A tryptophan on a strand near the C-terminus is the most distinctive residue of this site on the 8-oxo-dGTP diphosphatase of an Anaerolineae bacterium. Around it lay a band of hydrophobic side chains, bordered by acidic ones.

The target sequence: MARKVATLVYAARDGRVLMMHRRKQPNLGQWTAPGGKVEIDESPAECAVRELREETGLKAAGRPELRIIVTETSPLPDWQWLMFVYRVAEFTGDLTGCDEGDLAWIDEDQVLSLDIPQADAIFYPHVVADETAPIAMKFEYDSDLKLVDWRIE

The starting design, an 83-residue helical minibinder: MKFSSSERKRILSVFANAILRYAEFQQEKGRSHSYKSNIEFVKELLPAFRALLDLAENGLSAEEIADQLRRFAEERLERERRQ

Structure prediction before any mutation:
């Protein structure tokens, strides 16, 4: 079983972040940032830019800012993730829809009130806060995919 | 809530700092023994954060909310430090 490598990209401007109400697994019915799996010939930063454009229509106008490296593990062979979480503050273009979910601009302080994955609720404040250095976090799940621990590395 | 962008970031930064300080405390204590405490801290902090945001409509400023959240997180950490 191979670990899945993916990105999440938080487009943030004017005190709001772009969130997606998912129509597909994983996290069907929850809110997440746009994102997707890293392709074989691209870097995580390139994936973040590509996924932002593909899922939202927004074109990053600067370098994506790496905020968090997230490892998620479980006893389930198919639930093993390495995620790179980016913030993008400079972008152009207008929102376009995609099949992954419905897009909405959410006030930064209201994201934690949405139905978001439990790990995302823990790491999201570090994505949008005025901190400069990225951090690494590990999240551990049980066989029912309930979060049982996390830590900073 | 009708806070400015900078006020919202200030409140969120207090929340982020509380999580980081608690995680650092657990790492100093050999966190493998207290991994349930990391989850329990977040389970207490998130509802307090949400409750304080609801109080914003009752006249609390962003600074007052940030201060109360900071005090809540610090008191919770101090209580555990004395265990």
């Amino acid at each position: 079983m191979a670990r899945k490598v993916a990105t999440l990209v938080y487009a943030a401007r004017d005190g709001r972040v772009l969130m997606m109400h998912r129509r597909k697994q994983p996290n069907l019915g929850q809110w997440t940032a746009p994102g997707g799996k890293v392709e074989i010939d691209e870097s995580p930063a390139e994936c973040a830019v590509r996924e932002l454009r593909e899922e939202t229509g927004l074109k990053a106008a600067g370098r994506p800012e790496l905020r968090i490296i997230v490892t998620e593990t479980s006893p389930l062979p198919d639930w093993q993730w390495l995620m790179f979480v980016y913030r993008v503050a400079e972008f152009t273009g207008d929102l376009t829809g995609c099949d992954e979910g419905d897009l909405a601009w959410i006030d930064e302080d209201q994201v934690l009130s949405l139905d978001i994955p439990q790990a995302d609720a823990i790491f999201y404040p570090h994505v949008v806060a005025d901190e400069t250095a990225p951090i690494a976090m590990k999240f551990e799940y049980d066989s029912d995919l309930k979060l049982v621990d996390w830590r900073i590395e | 809530m009708k806070f400015s962008s900078s006020e919202r970031k200030r409140i969120l930064s207090v929340f982020a700092n509380a999580i980081l300080r608690y995680a650092e405390f657990q790492q100093e204590k050999g966190r493998s023994h207290s991994y349930k405490s990391n989850i329990e801290f977040v389970k207490e902090l998130l509802p307090a954060f949400r409750a304080l945001l609801d109080l914003a409509e009752n006249g609390l400023s962003a600074e007052e909310i940030a201060d109360q959240l900071r005090r809540f997180a610090e008191e919770r950490l101090e209580r555990e430090r004395r265990q």

Every structure and verdict here came from a computational prediction, and none from an experiment.

The binder's first helix ran from the target's G15 and D109, past P125, to the tryptophan, W150, and its neighbour I152. The second helix lay along target residues 147 to 150 and reached L112. Each trial made replacements in the working design, the best one up to that point. Residues numbered above 83 belong to the target, and lower numbers to the binder unless stated otherwise.

## Trial 1: I19S/Y35M

In the first helix, I19 rested on the target's I122 and W150; in the second, Y35 lay against V148 and D149. The variant was predicted to bind worse and was dropped. It could not be placed reliably on the target. Serine probably left a hydrophobic patch poorly covered, though the methionine may also have contributed.

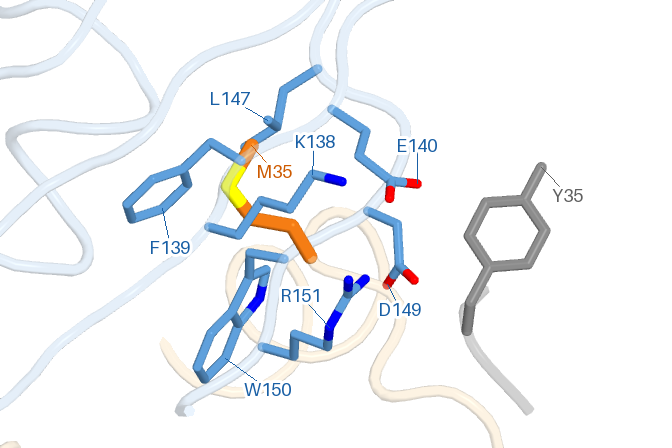
Y35M laid onto the earlier pose near target E140, D149 and W150, with the old side chain gray, the new one orange and target residues blue. Only one of the repeated predictions is pictured each time, with dashes for its possible hydrogen bonds; the description keeps to bonds found in a majority of the models.

## Trial 2: R8M/K9V/N17D/F49V

R8 hydrogen-bonded to the backbone of target G15 and lay against D107 and D109, while K9 formed salt bridges with E108 and D130. F49 touched L112, and N17 had no lasting partner. These replacements were expected to reduce affinity, and the binding mode became uncertain. Removing positive charges and adding a negative one plausibly suited this acidic surface badly.

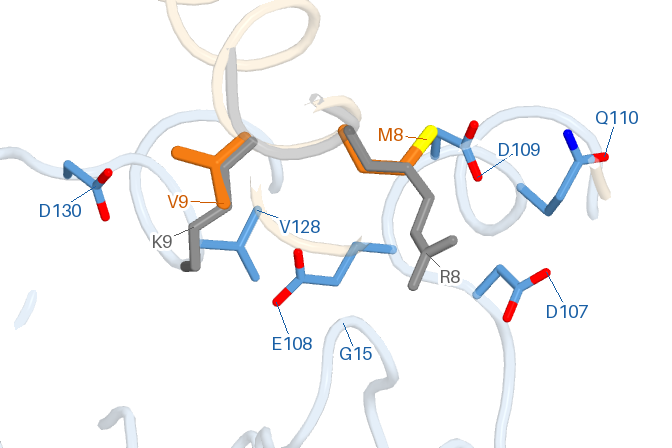
R8M and K9V laid onto the earlier pose near target D107, E108, D109 and D130.

## Trial 3: F49Y/E57R

Both positions lay in the second helix, F49 against the target's L112 and E57 out of regular contact. The result was a far better predicted binder and became the working design. Y49 kept the L112 contact and added a hydrogen bond to the backbone of D109, while L12 gained packing against Y124. The tyrosine hydroxyl offered the clearest explanation, although R57, still without a partner, may have helped through its charge.

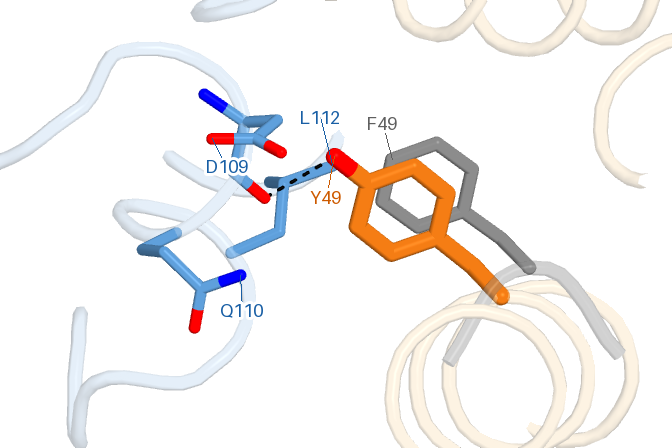
F49Y with target D109, Q110 and L112.

## Trial 4: S13D/R31Q/V42L/L46A

V42 sat on the target's I122 and W150, and L46 on L112. S13 only grazed A129, and the loop residue R31 had no consistent contact. A large drop in predicted affinity followed, with no dependable pose, and the set was discarded. Leucine may have crowded the tryptophan, alanine may have uncovered L112, and the added negative charge was another suspect.

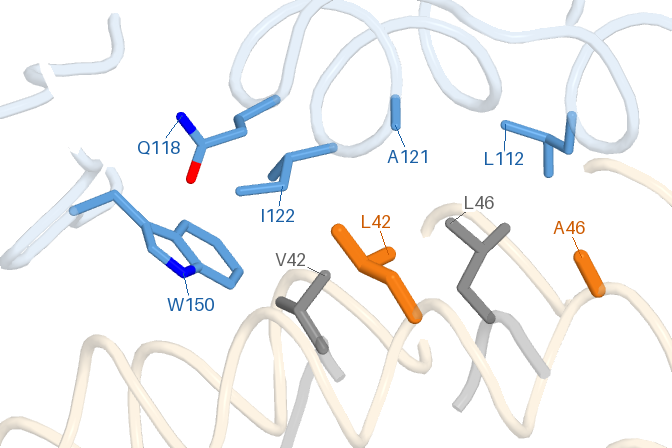
V42L and L46A with target L112, I122 and W150.

## Trial 5: S32E/N38L

S32 lay in a loop without a regular partner. N38, in the second helix, packed against the target's W150 and hydrogen-bonded to D149 and the W150 backbone. The pair was expected to hurt badly, and no convincing complex emerged. Leucine resembles asparagine in size but lacks the amide that can pair with a strand's backbone, a likely cause that could not be separated here from S32E.

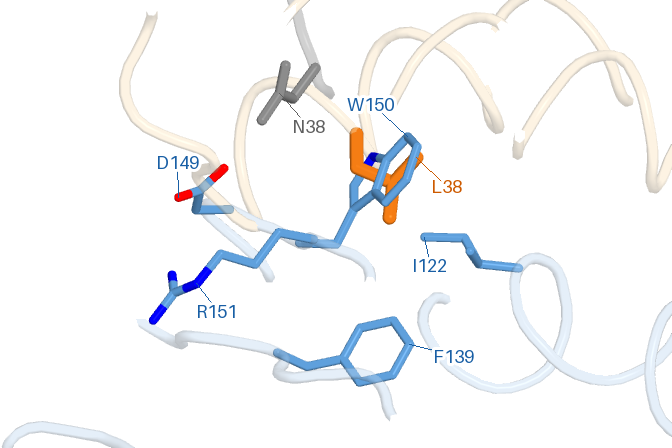
N38L laid onto the earlier pose near target D149 and W150.

## Trial 6: S5P/A23S

At the start of the first helix, S5 hydrogen-bonded to the backbone of target G15; further along, A23 touched I152. This variant was predicted to bind better and was carried forward. P5 traded the hydrogen bond for packing against target D14 and G15, and S23 stayed on I152. Proline often fits a helix's first turn and may have steadied it, but neither replacement was tested alone.

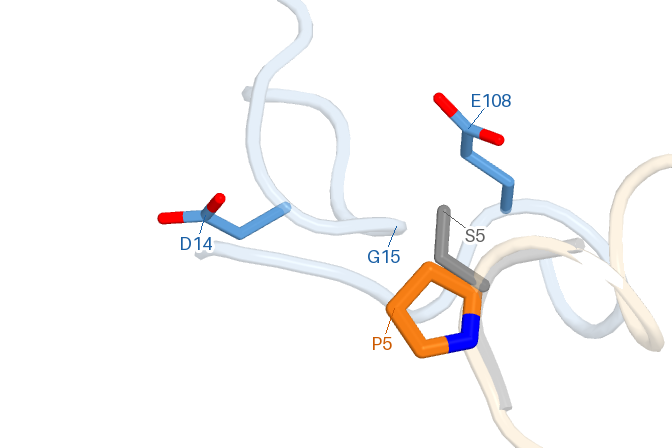
S5P with target D14, G15 and E108.

## Trial 7: R8S/Y35K/R50K/R79E

R8 formed salt bridges with the target's D107 and D109, and Y35 lay on V148 and D149. R50 hydrogen-bonded to the L112 backbone and touched S113, whereas R79, in the third helix, had no steady partner. Predicted affinity was essentially unchanged, so the working design stayed. K35 gained a salt bridge with E140, but S8 held only D109, through packing and a hydrogen bond, and K50 lost the backbone bond. Gains and losses may have cancelled.

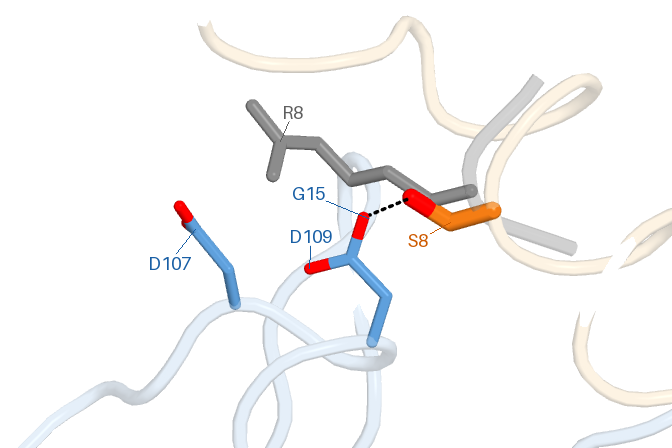
R8S with target G15, D107 and D109.

## Trial 8: N38Y/R50I

Both original residues hydrogen-bonded to the target's backbone, N38 at W150 and R50 at L112. Replacing them gave a much poorer predicted binder with no settled position on the target. Isoleucine has no side-chain donor, and tyrosine was probably too bulky to stand in for a compact amide.

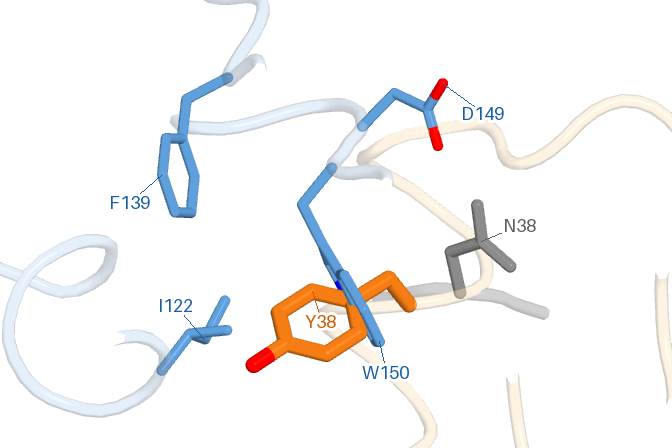
N38Y laid onto the earlier pose near target I122, D149 and W150.

## Trial 9: Y35E/Y49F

Y35 covered the target's V148 and D149, and Y49 linked L112 to the backbone of D109. The replacements were expected to reduce affinity sharply and were not kept. E35 scarcely reached its neighbours, plausibly repelled by D149 and E140. F49 retained the L112 packing but lacked the hydrogen bond, which fitted the reading of trial 3 without isolating the hydroxyl's effect.

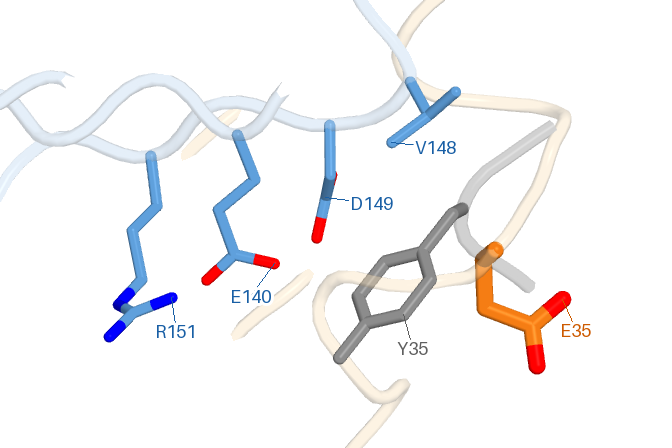
Y35E with target E140, V148 and D149.

## Trial 10: K9R/F41M

K9 formed a salt bridge with the target's E108, hydrogen-bonded to the V128 backbone and touched D130. F41 made no sustained contact. The variant was predicted to bind far worse. R9 lost the V128 bond but paired with both E108 and D130, and R8 and S23 gained hydrogen bonds, so the contacts did not explain the result. M41 may have weakened the binder's own packing.

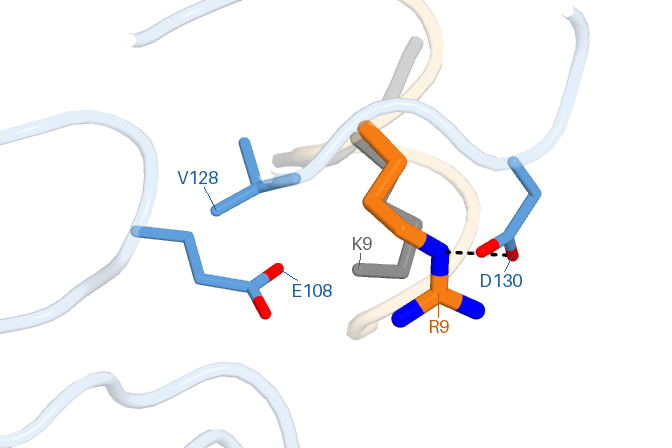
K9R with target E108, V128 and D130.

## Trial 11: A16P/I39F

A16 sat against the target's P125, and I39 against L147, V148 and D149. Modelled affinity fell steeply, and the prediction no longer settled on a binding mode. Unlike position 5, position 16 lay in mid-helix, where proline breaks backbone hydrogen bonding. The phenylalanine ring may also have been too large for its place.

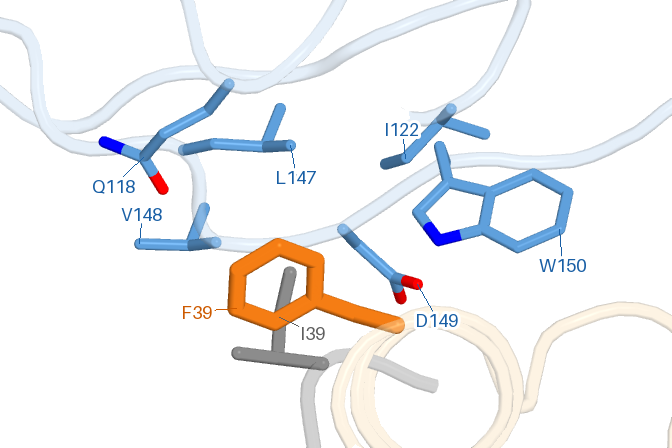
I39F with target I122, L147, V148 and W150.

## Trial 12: Y35K

This trial changed only Y35, which leaned on the target's V148 and D149. Lysine was expected to enhance affinity and joined the working design. It kept contact with D149 and formed a salt bridge with E140, suggesting that this acidic corner favored a positive charge over a ring. The other replacements in trial 7 had presumably offset the same benefit.

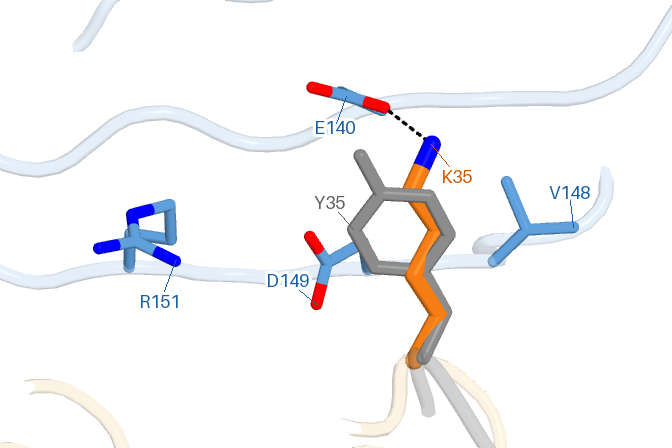
Y35K with target E140, V148 and D149.

## Trial 13: K2N/K35P/Y49M/R50N

K2 and K35 formed salt bridges with the target's D107 and E140, while Y49 and R50 hydrogen-bonded to the backbones of D109 and L112. This combination was a far poorer predicted binder and was set aside. Both salt bridges disappeared, as did the bond to D109, although M49 still touched L112 and N50 preserved the backbone bond there. The lost polar contacts probably added up.

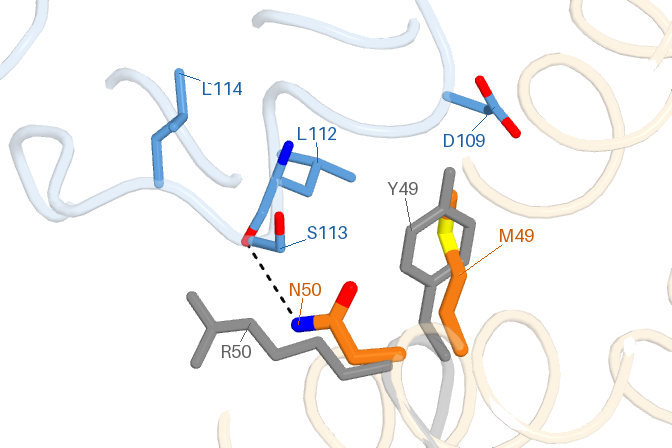
Y49M and R50N with target D109, L112 and S113.

## Trial 14: N38L

N38 still packed against the target's W150 and hydrogen-bonded to it and to D149. Leucine, now introduced alone, was expected to hurt greatly. The complex could not be modelled with any assurance. This replacement was therefore enough to account for trial 5, most likely because it took the amide away from the strand.

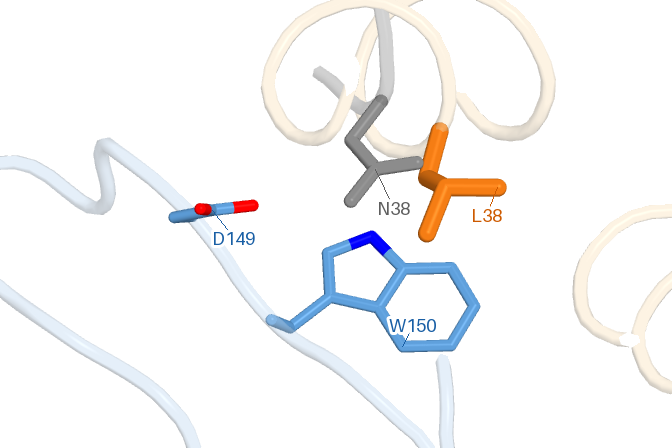
N38L with target D149 and W150.

## Trial 15: S13T/N17R/I19L/L20R

Along the first helix, S13 brushed the target's A129, N17 had no firm contact, I19 touched W150 and L20 touched I152. The set was predicted to bind better and was adopted. T13 packed on A129 and hydrogen-bonded to the D130 backbone, L19 covered both I122 and W150, and R20 formed a salt bridge with E131. R17 only skimmed D130. Fuller packing and added positive charge apparently outweighed the loss of K9's bonds to E108 and V128, though no single replacement could be credited.

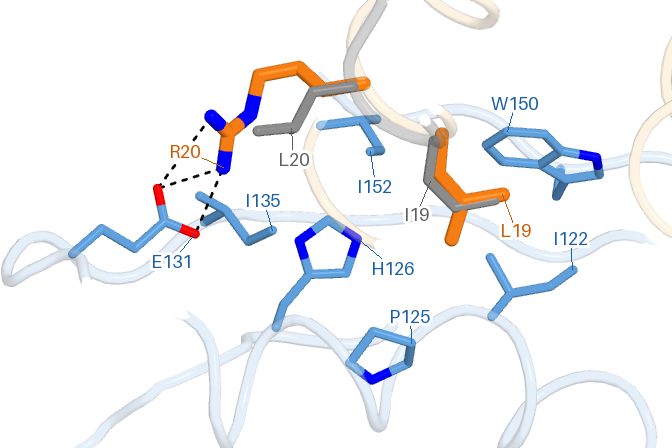
I19L and L20R with target I122, E131, W150 and I152.

## Trial 16: P5L/A16T/L19H/R20M

P5 rested on target D14 and G15, A16 on P125 and H126, and L19 on I122 and W150, while R20 paired with E131. These replacements were expected to reduce affinity greatly, and they left the pose unresolved. Histidine, like serine in trial 1, put a polar group on a hydrophobic patch. Threonine may have crowded P125, and methionine could not form a salt bridge.

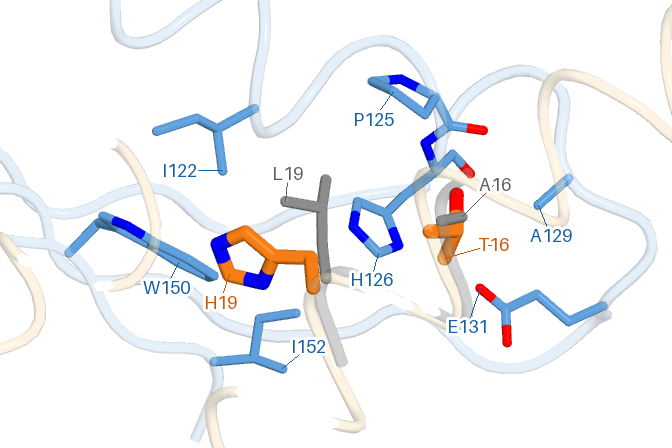
A16T and L19H laid onto the earlier pose near target I122, P125, H126 and W150.

## Trial 17: F15M/K29R/S37Q/R71E

Of these residues, only F15 consistently touched the target, at L112 and P125. The variant was predicted to bind about as well as the working design, which was retained. M15 kept P125 but lost L112, and L53 gained contact with D109. Another sizeable hydrophobic side chain thus seemed acceptable at position 15.

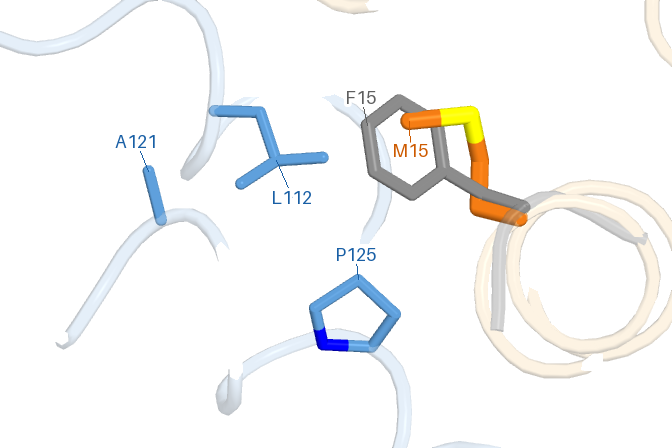
F15M with target L112, A121 and P125.

## Trial 18: V42A/R50K

V42 packed against the target's I122 and W150, and R50 hydrogen-bonded to the L112 backbone. Together, the replacements were expected to hurt, and they were not adopted. A42 reached only I122, K50 lost the backbone bond, and N38 lost a hydrogen bond to W150. A looser fit around the tryptophan was a plausible cause, with the lysine possibly adding to it.

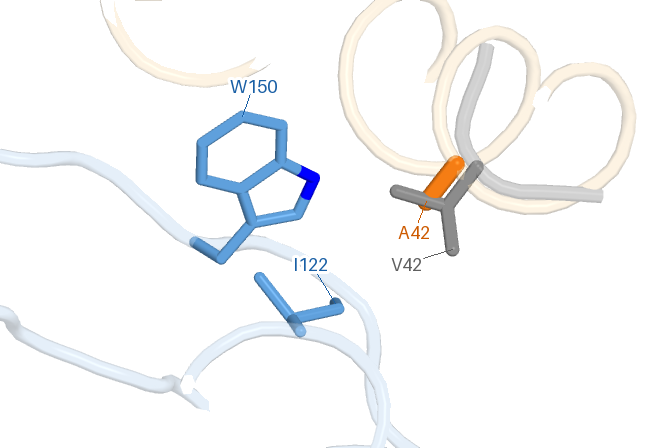
V42A with target I122 and W150.

## Trial 19: Q27N/N38L

Q27 hydrogen-bonded to the backbone of the target's I152, and N38 held D149 and W150. The outcome was a poorer predicted binder. This time leucine stayed on W150, keeping its packing and a hydrogen bond made by the binder's backbone, but the side-chain bonds were gone. The shorter N27 hardly reached I152, and H33 lost its bond to D149. The milder penalty than in trial 14 might reflect the additions of trial 15.

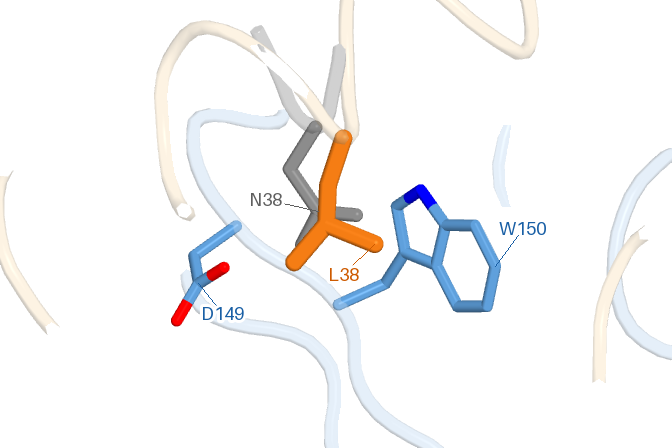
N38L with target D149 and W150.

## What the target wants

The best design came from trial 15 and was predicted to bind far better than the starting one, with a confidently modelled interface. It carried S5P/S13T/N17R/I19L/L20R/A23S/Y35K/F49Y/E57R.

The final sequence: MKFSPSERKRILTVFARALRRYSEFQQEKGRSHSKKSNIEFVKELLPAYRALLDLARNGLSAEEIADQLRRFAEERLERERRQ

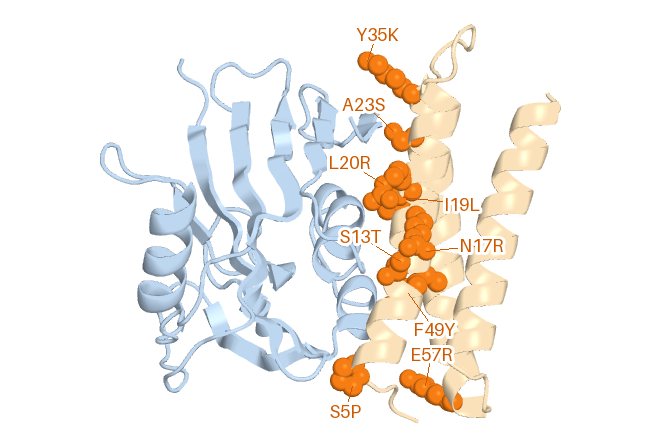
The final complex, with the target pale blue, the binder pale orange and side chains that differ from the start as orange spheres.

The predictions favor a close hydrophobic fit around the target's W150 and I122, supplied by leucine or isoleucine at binder position 19 and valine at 42, with I39 beside them on L147 and V148. L12, a small residue at 16, phenylalanine or methionine at 15, and L46 continue that surface over V128, P125 and L112.

They also favor side chains that hydrogen-bond to the target's backbone. Asparagine at 38, facing W150, has the firmest support. Tyrosine at 49 reaching D109 came with the largest predicted gain, and T13, Q27 and R50 play similar roles, though these were only changed in combinations.

At the acidic border, the predictions favor positive charge, most clearly lysine at 35 for E140, with R20 facing E131 and K2 and R8 facing D107. They argue against leucine or tyrosine at 38 and, less directly, against polar residues at 19, resizing 42, acidic residues beside the target's carboxylates and proline in mid-helix.